Nanobody variants against a Bacteroidota SnoaL-like domain-containing protein

The target was a SnoaL-like domain-containing protein from Bacteroidota, or one domain of it.

Target sequence: MSAKEIIKKFYDTDLAKDDSVIDMFHEDCVLHWNSSQGFTSLDKNGINHKLQEVREAFTSFNYKLSHLLQDENTVTARHTVYVTTIENPEQEEPLAHFISIWEVKDGKIYKGYEISQLLDDSTDNMTSFSEIKI

Starting nanobody, numbered sequentially along the chain: QVQLVETGGGLVQPGGSLRLSCTASGRINSFDTLNWVRQAPGKGLEWLSGINLFFGATYYVDSVKGRFTISRDNAKNTLYLQMNSLQPDDTAVYFCARGRSFFPGRNLDYWGQGTQVTVSS

The predicted pose of the binder on its target:
Amino acid sequence: MSAKEIIKKFYDTDLAKDDSVIDMFHEDCVLHWNSSQGFTSLDKNGINHKLQEVREAFTSFNYKLSHLLQDENTVTARHTVYVTTIENPEQEEPLAHFISIWEVKDGKIYKGYEISQLLDDSTDNMTSFSEIKI
Amino acid sequence: QVQLVETGGGLVQPGGSLRLSCTASGRINSFDTLNWVRQAPGKGLEWLSGINLFFGATYYVDSVKGRFTISRDNAKNTLYLQMNSLQPDDTAVYFCARGRSFFPGRNLDYWGQGTQVTVSS
């Protein structure tokens, strides 16, 4: 599988429902993530813990891509995460926008570099990723 | 399971400040919220502020924006509410609550005992 196909498969996975997603990650993987909380660095064990927390907190956790771009083993993704919560299981709500840069090594997700913006009440922020065509 | 203990309430003059603390014990998922809620005498519960633990985003009801600041010390598992410019209508019991929801103010299932804040001359 190409790097783009590997990352696409990750983004096609409902993280709330699939307990094998961690097997897509390289043993030496690292995720560098910037958010309003600042900088977070996670290794494979840290990523697995976050995936477990997603499965505990949500009934669905799905990505919507606007862009997926490949240069050799590097893949850039622009996307929004949508969730269904335990208290409101009939309604999917947008959670956050992301730009993510992934490196693939040995057919596994090896490095991630992400920045995120948590969605707010503004109509423009809620729809800005879905309204822009690539 | 989860226990929440509030401290820092008391009597303060109008225009004064207090800092409330909420120490959490037990398991808290990073996708939960921690919230401050108050109940004034003879009134219902009023959600004031919450923090999303995963992204660290903070949220406020309009009536306290600019006066109250929510924050968290992850190492001490402690939530804070810094309250400035206090007025008599801020008099209430202040509760810390865990939300089993990514969005603050929803599904508040564990509550502390509350701490009394009284604003009077």
């Amino acid at each position: 599988m190409s790097a783009k196909e590997i990352i696409k498969k990750f983004y096609d996975t409902d993280l709330a429902k699939d307990d094998s997603v961690i097997d897509m990650f390289h043993e030496d993987c690292v995720l560098h993530w910037n958010s309003s909380q600042g900088f977070t660095s996670l290794d494979k064990n840290g990523i697995n813990h976050k995936l477990q927390e997603v499965r505990e907190a949500f009934t669905s956790f799905n990505y919507k891509l606007s862009h997926l771009l490949q240069d050799e083993n590097t893949v850039t993704a622009r996307h929004t995460v949508y969730v269904t919560t335990i208290e409101n299981p009939e309604q999917e709500e947008p959670l956050a926008h992301f730009i993510s840069i992934w490196e693939v090594k040995d057919g596994k997700i090896y490095k991630g570099y992400e920045i995120s913006q948590l969605l707010d009440d503004s109509t423009d922020n809620m729809t800005s990723f879905s309204e822009i065509k690539i | 399971q989860v226990q929440l203990v509030e401290t820092g309430g008391g009597l303060v003059q109008p225009g004064g400040s207090l800092r409330l603390s909420c120490t959490a014990s037990g398991r808290i998922n990073s996708f939960d919220t921690l919230n401050w809620v108050r109940q004034a005498p003879g009134k219902g519960l009023e959600w004031l502020s919450g923090i999303n633990l995963f992204f660290g985003a903070t949220y406020y009801v309009d009536s306290v924006k600019g006066r109250f600041t929510i924050s968290r010390d992850n190492a001490k598992n402690t939530l804070y509410l810094q309250m400035n410019s206090l007025q008599p209508d801020d008099t209430a019991v202040y509760f810390c609550a865990r939300g089993r929801s990514f969005f603050p103010g929803r599904n508040l299932d564990y509550w502390g005992q509350g701490t009394q804040v009284t604003v009077s001359s």

All structures and binding effects below came from model predictions, and experiments might show something different.

Candidate 1, Phe103Arg in the nanobody's CDR3, was predicted to stabilize the complex and became the incumbent, the design on which further substitutions were made. The phenylalanine had rested against target Thr85 and Glu93, whereas the arginine formed salt bridges with target Glu93 and Asp121. Binder Phe102 also gained packing against target Val83 and Glu93. A positive charge probably suited this acidic patch better than an aromatic ring did.

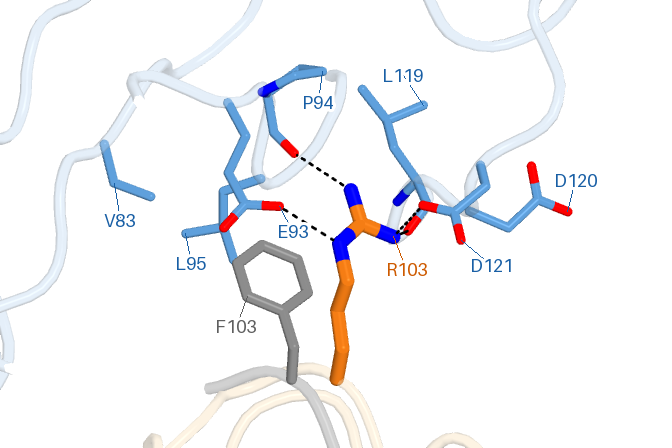
Phe103Arg is shown with the old side chain in gray, the new one in orange, and target residues including Glu93 and Asp121 in blue. Each close-up shows one of several predicted models, with close polar atoms joined by dashes; the discussion ignores those that don't recur across predictions.

Candidate 2 combined Phe102Tyr and Arg106Glu in CDR3 and ranked about level with the incumbent, which stayed. The tyrosine kept the packing against target Phe58, Glu93 and Leu95 and added a hydrogen bond to Glu93, but lost Val83 and Thr85. These changes may have offset each other. Neither side chain at binder position 106 made lasting contact with the target.

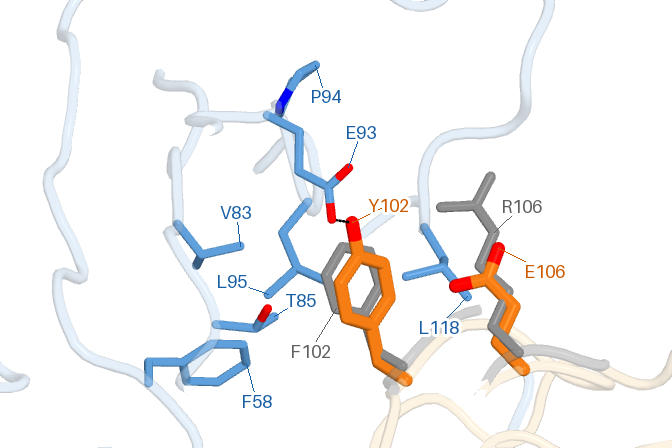
Phe102Tyr and Arg106Glu are shown with target Phe58, Val83, Thr85, Glu93 and Leu95.

Candidate 3, Arg100Glu in CDR3, was predicted to bind more weakly and was dropped. The arginine had packed against target Glu87 and formed a salt bridge with it, while the glutamate only grazed that residue. Replacing an attractive pair with two negative charges likely explained the loss.

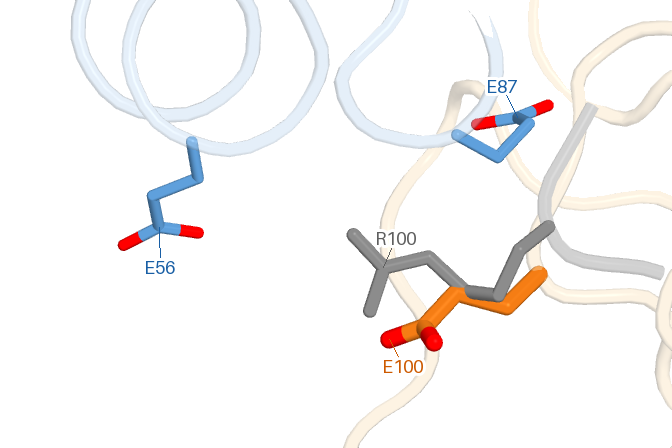
Arg100Glu is shown with target Glu56 and Glu87.

Candidate 4, Asn52Asp in CDR2, left predicted binding essentially unchanged and was not kept. The asparagine had leaned on target Leu118, which the aspartate hardly reached, and binder Arg103 lost its salt bridge to target Asp121. The contacts did not explain why these losses were tolerated.

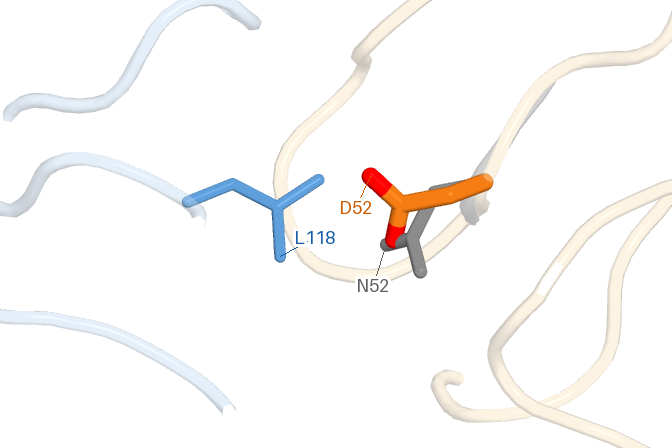
Asn52Asp is shown beside target Leu118.

Candidate 5 paired Arg27Lys with Phe31His in CDR1 and ranked far worse. In the incumbent, binder Arg27 formed a salt bridge with target Glu56, and binder Phe31 lay against target Glu53, Val54, Ala57 and Phe58, at the end of a helix. The variant could not be placed reliably on the target and was rejected. This pair alone could not show which substitution was responsible.

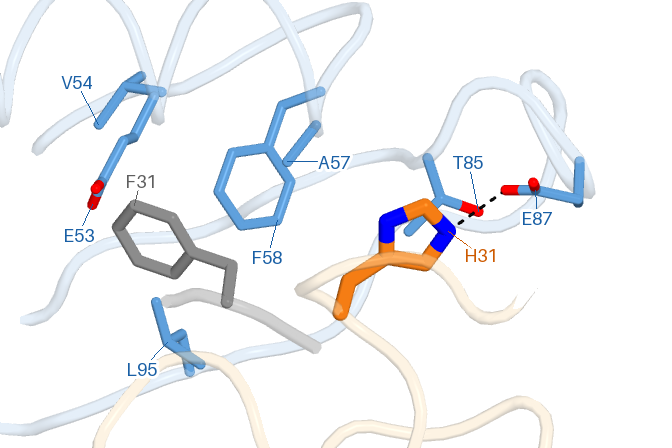
Phe31His is shown with target Glu53, Val54, Ala57 and Phe58.

Candidate 6, Ser30Lys in CDR1 with Thr58Asn in CDR2, was predicted to destabilize the complex severely and was discarded. Binder Ser30 had hydrogen-bonded to target Lys50 and Glu53, while binder Thr58 had no persistent partner. No dependable binding geometry emerged for the variant. A long, positive side chain beside target Lys50 was a plausible cause, although neither substitution was tested separately.

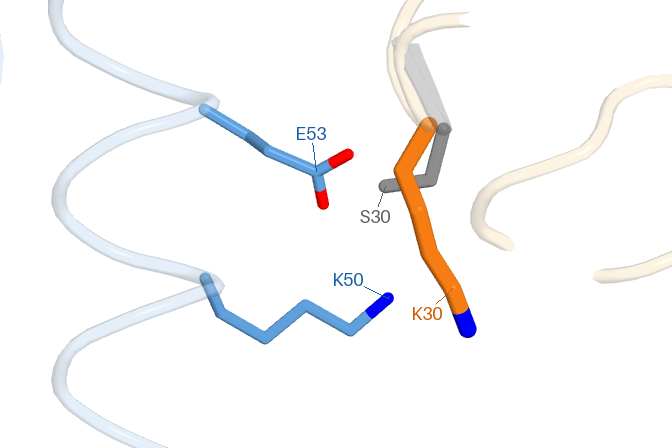
Ser30Lys is shown with target Lys50 and Glu53, with the variant overlaid on the earlier design's pose.

Candidate 7 carried Phe31His alone and was predicted to bind far more weakly, so the incumbent stood. The nanobody's placement was again uncertain, showing that this substitution could produce a loss like that of candidate 5 without Arg27Lys. The smaller, more polar histidine was probably a poor replacement for a phenyl ring against nonpolar target Val54, Ala57 and Phe58.

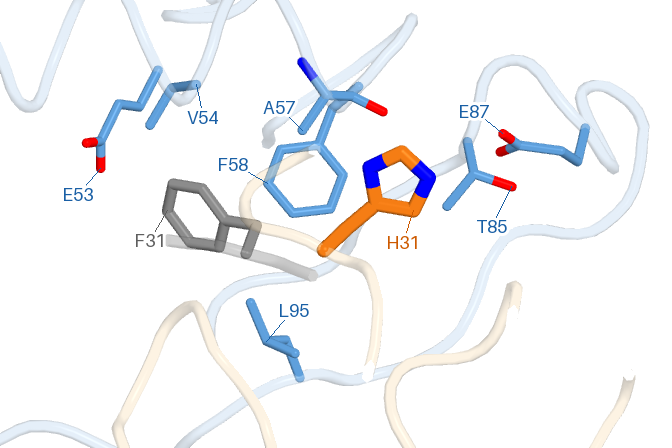
Phe31His is shown among target residues including Val54, Ala57, Phe58 and Leu95.

Candidate 8, Arg100Tyr, ranked worse and was set aside. The tyrosine still packed against target Glu87 but could not form the salt bridge. Hydrogen bonds from binder Asn29 to target Glu56 and from binder Ser30 to target Lys50 also disappeared. Packing alone apparently did not make up for the charge.

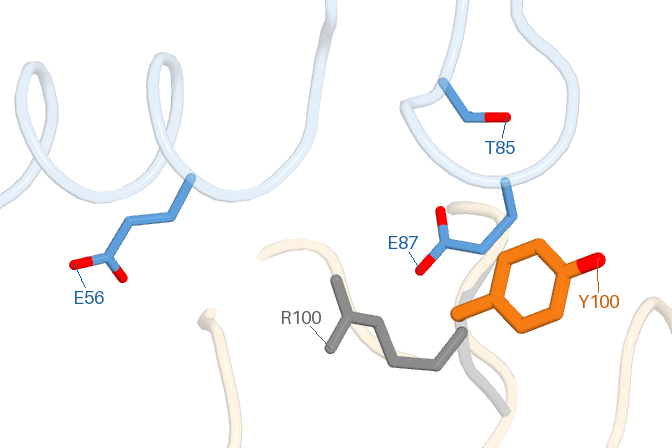
Arg100Tyr is shown with target Glu56, Thr85 and Glu87.

Candidate 9, Phe54Thr in CDR2, was predicted to bind more tightly and became the incumbent. The phenylalanine had contacted target Trp33 and Lys50. The threonine kept only Trp33, while binder Phe31 picked up packing against target Lys50. A less bulky, more polar side chain may have fitted better here and let CDR1 settle against the helix.

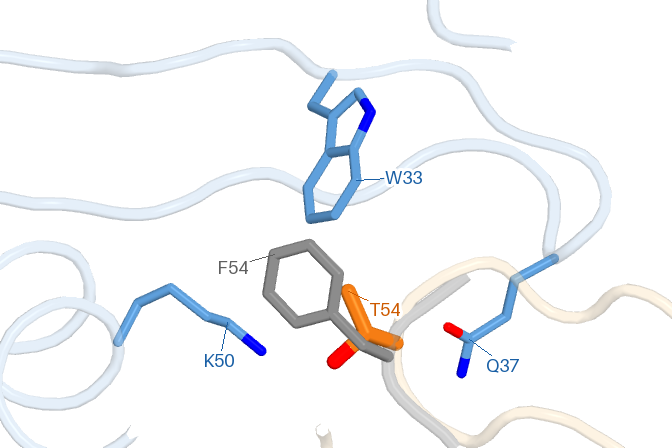
Phe54Thr is shown with target Trp33, Gln37 and Lys50.

Candidate 10, Arg100Trp, was predicted to destabilize the complex and was not retained. The tryptophan spread over target Thr85, Glu87 and Asn88, but the salt bridge to Glu87 was gone. Glutamate, tyrosine and tryptophan had all fallen short here, suggesting that positive charge mattered more than the extent of packing.

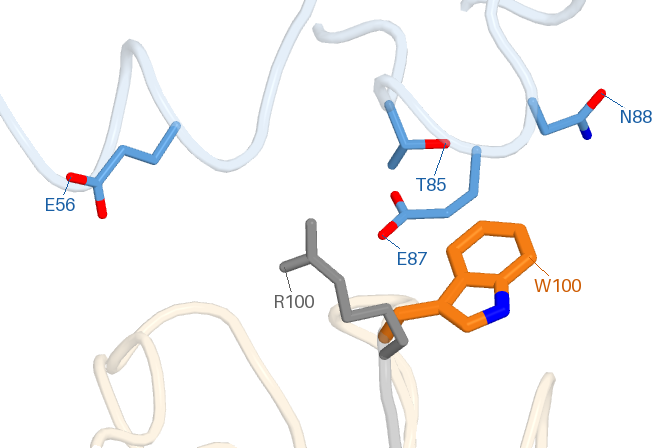
Arg100Trp is shown with target Thr85, Glu87 and Asn88.

Candidate 11 joined Asn29Ser in CDR1 to Arg103Lys in CDR3, ranked far worse and was dropped. Binder Asn29 had packed against target Glu53 and hydrogen-bonded to its backbone, whereas the shorter serine merely brushed target Glu53 and Ala57. The lysine preserved the salt bridges to target Glu93 and Asp121. The contacts therefore pointed toward Asn29Ser, though a cost from Arg103Lys could not be excluded.

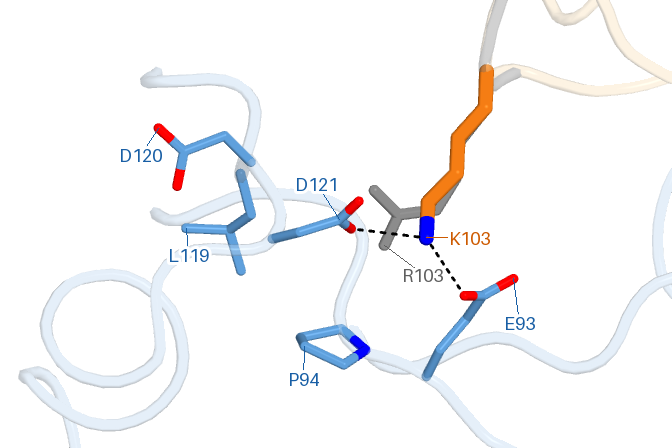
Arg103Lys is shown with target Glu93, Pro94 and Asp121.

Candidate 12, Asp32Tyr in CDR1 with Ala57Val in CDR2, was predicted to stabilize the complex, and both substitutions passed into the incumbent. Binder Asp32 had lacked a regular partner, but the tyrosine reached target Ala57. At the binder's own position 57, the alanine had only skimmed target Ser36 and Leu118, while the valine packed against Leu118. Binder Asn107 also gained contact with target Glu87. Added nonpolar packing probably helped, but the benefit could not be assigned to either substitution.

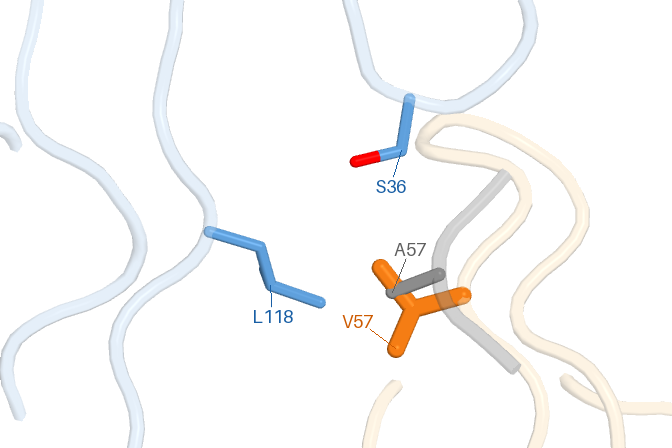
The binder's Ala57Val is shown with target Ser36 and Leu118.

Candidate 13, Ser101His in CDR3, ranked better and took over as the incumbent. The serine had made no sustained contact, whereas the histidine hydrogen-bonded to target Glu93. Binder Arg103 gained a hydrogen bond to the backbone of target Pro94, and binder Arg106 gained salt bridges to target Glu93 and Asp121. The histidine may have helped position the whole loop over the acidic patch.

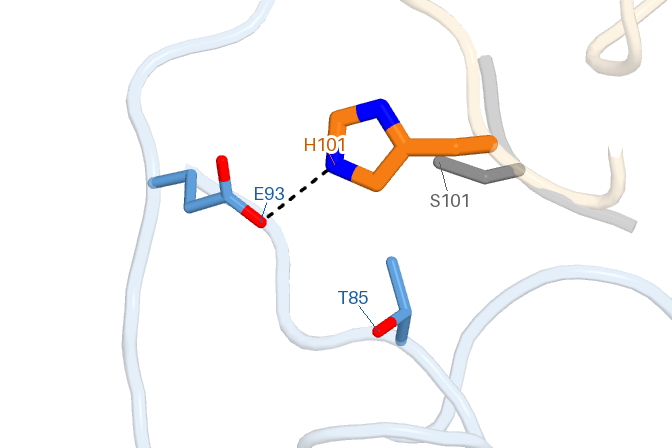
Ser101His is shown with target Thr85 and Glu93.

Candidate 14, His101Arg, was predicted to bind more weakly, so the histidine stayed. The arginine replaced the hydrogen bond to target Glu93 with a salt bridge, but binder Arg106 lost its own bridge to that residue. With binder Arg103 also engaged there, another arginine may have crowded too much positive charge around one carboxylate.

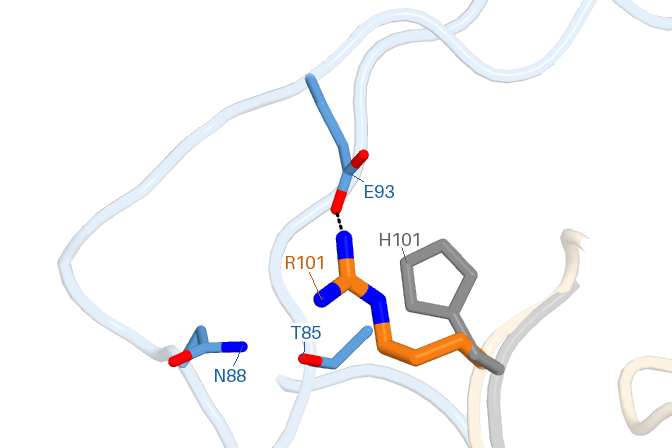
His101Arg is shown with target Thr85, Asn88 and Glu93.

Candidate 15, Leu53Tyr with Phe55Leu in CDR2, ranked worse and was rejected. Binder Phe55 had nestled among target Trp33, Leu95, Ala96, Phe98, Ser116 and Leu118, with its backbone hydrogen-bonded to target Ser35, Ser36 and Gln37. The leucine retained only Trp33, Leu95 and Leu118, and binder Asn52 lost its packing against target Leu118. Binder Tyr53 made a backbone hydrogen bond to target Gln37, which its predecessor had scarcely contacted. Binder Thr54 also gained a hydrogen bond to target Lys50, and binder Phe102 reached target Thr85. The losses around position 55 probably outweighed these gains, although the substitutions were not separated.

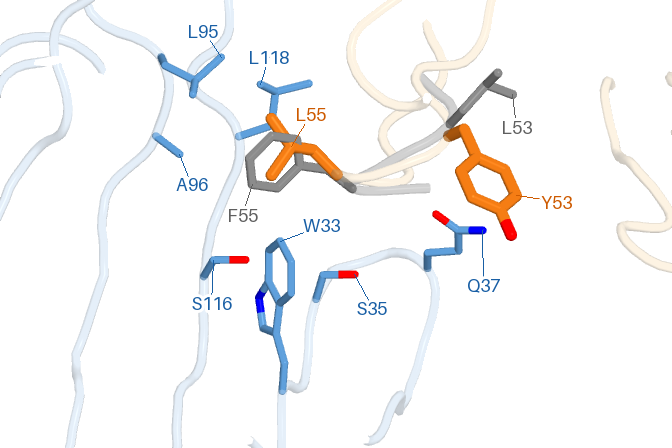
Phe55Leu and Leu53Tyr are shown with target Trp33, Gln37, Leu95, Ala96 and Leu118.

Candidate 16, Asn29Arg with Leu53Ser, was predicted to destabilize the complex greatly and was discarded. Binder Asn29 had hydrogen-bonded to target Glu56 and the backbone of Glu53, while binder Leu53 had only a glancing contact with target Gln37. The variant had no trustworthy docked structure from which to read new contacts. As in candidate 11, suspicion fell on the loss of Asn29 without proof.

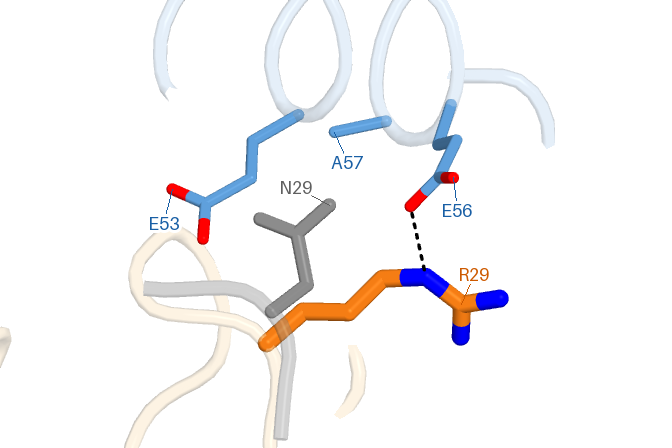
Asn29Arg is shown with target Glu53, Glu56 and Ala57.

Candidate 17, Thr54Gln, ranked about the same, and the incumbent remained. The glutamine kept the contact with target Trp33 and added packing and a hydrogen bond with target Lys50, while binder Arg106 lost its salt bridge to target Asp121. The position seemed to accept either polar side chain.

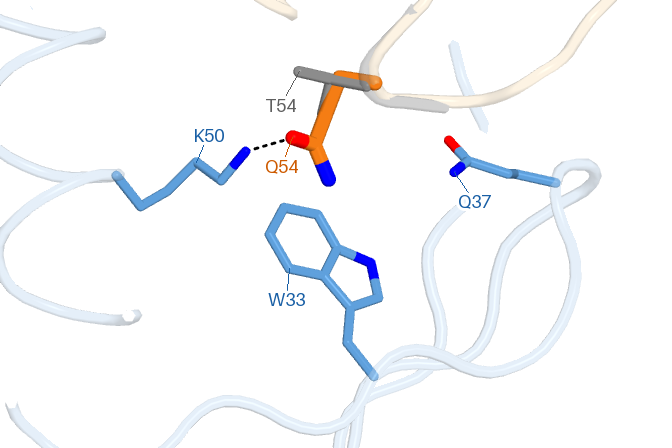
Thr54Gln is shown with target Trp33, Gln37 and Lys50.

The best design overall was candidate 13, which carried Asp32Tyr, Phe54Thr, Ala57Val, Ser101His and Phe103Arg. It ranked far better than the start, and its interface was predicted with confidence.

Final sequence: QVQLVETGGGLVQPGGSLRLSCTASGRINSFYTLNWVRQAPGKGLEWLSGINLTFGVTYYVDSVKGRFTISRDNAKNTLYLQMNSLQPDDTAVYFCARGRHFRPGRNLDYWGQGTQVTVSS

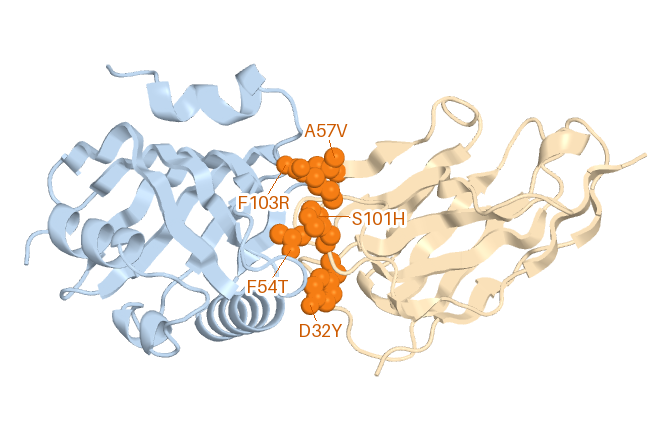
The whole final complex is shown with the target in pale blue, the binder in pale orange and the side chains that differ from the start as orange spheres.

Taken together, the predictions favored aromatic side chains on the target's nonpolar surfaces. Binder Phe31 against target Val54 and Phe58 had the clearest support. Binder Phe55 covered the strand residues around target Trp33, Leu95 and Leu118, and binder Phe102 met target Phe58 and Leu95. Binder Tyr32 and Val57 added packing and were favored as a pair, while position 54 did better with polar threonine or glutamine than with phenylalanine.

Along the target helix, the predictions favored keeping the short hydrogen-bonding binder residues Asn29 and Ser30 near target Lys50, Glu53 and Glu56, although that evidence came from paired substitutions. In CDR3 they favored well-placed positive charge: binder Arg100 for target Glu87, and binder Arg103 for target Glu93 and Asp121, joined by binder Arg106 once histidine occupied position 101. The changes to avoid in the binder were histidine at 31, an acidic or aromatic residue at 100, an extra arginine at 101 and, less certainly, replacement of Asn29, Ser30 or Phe55.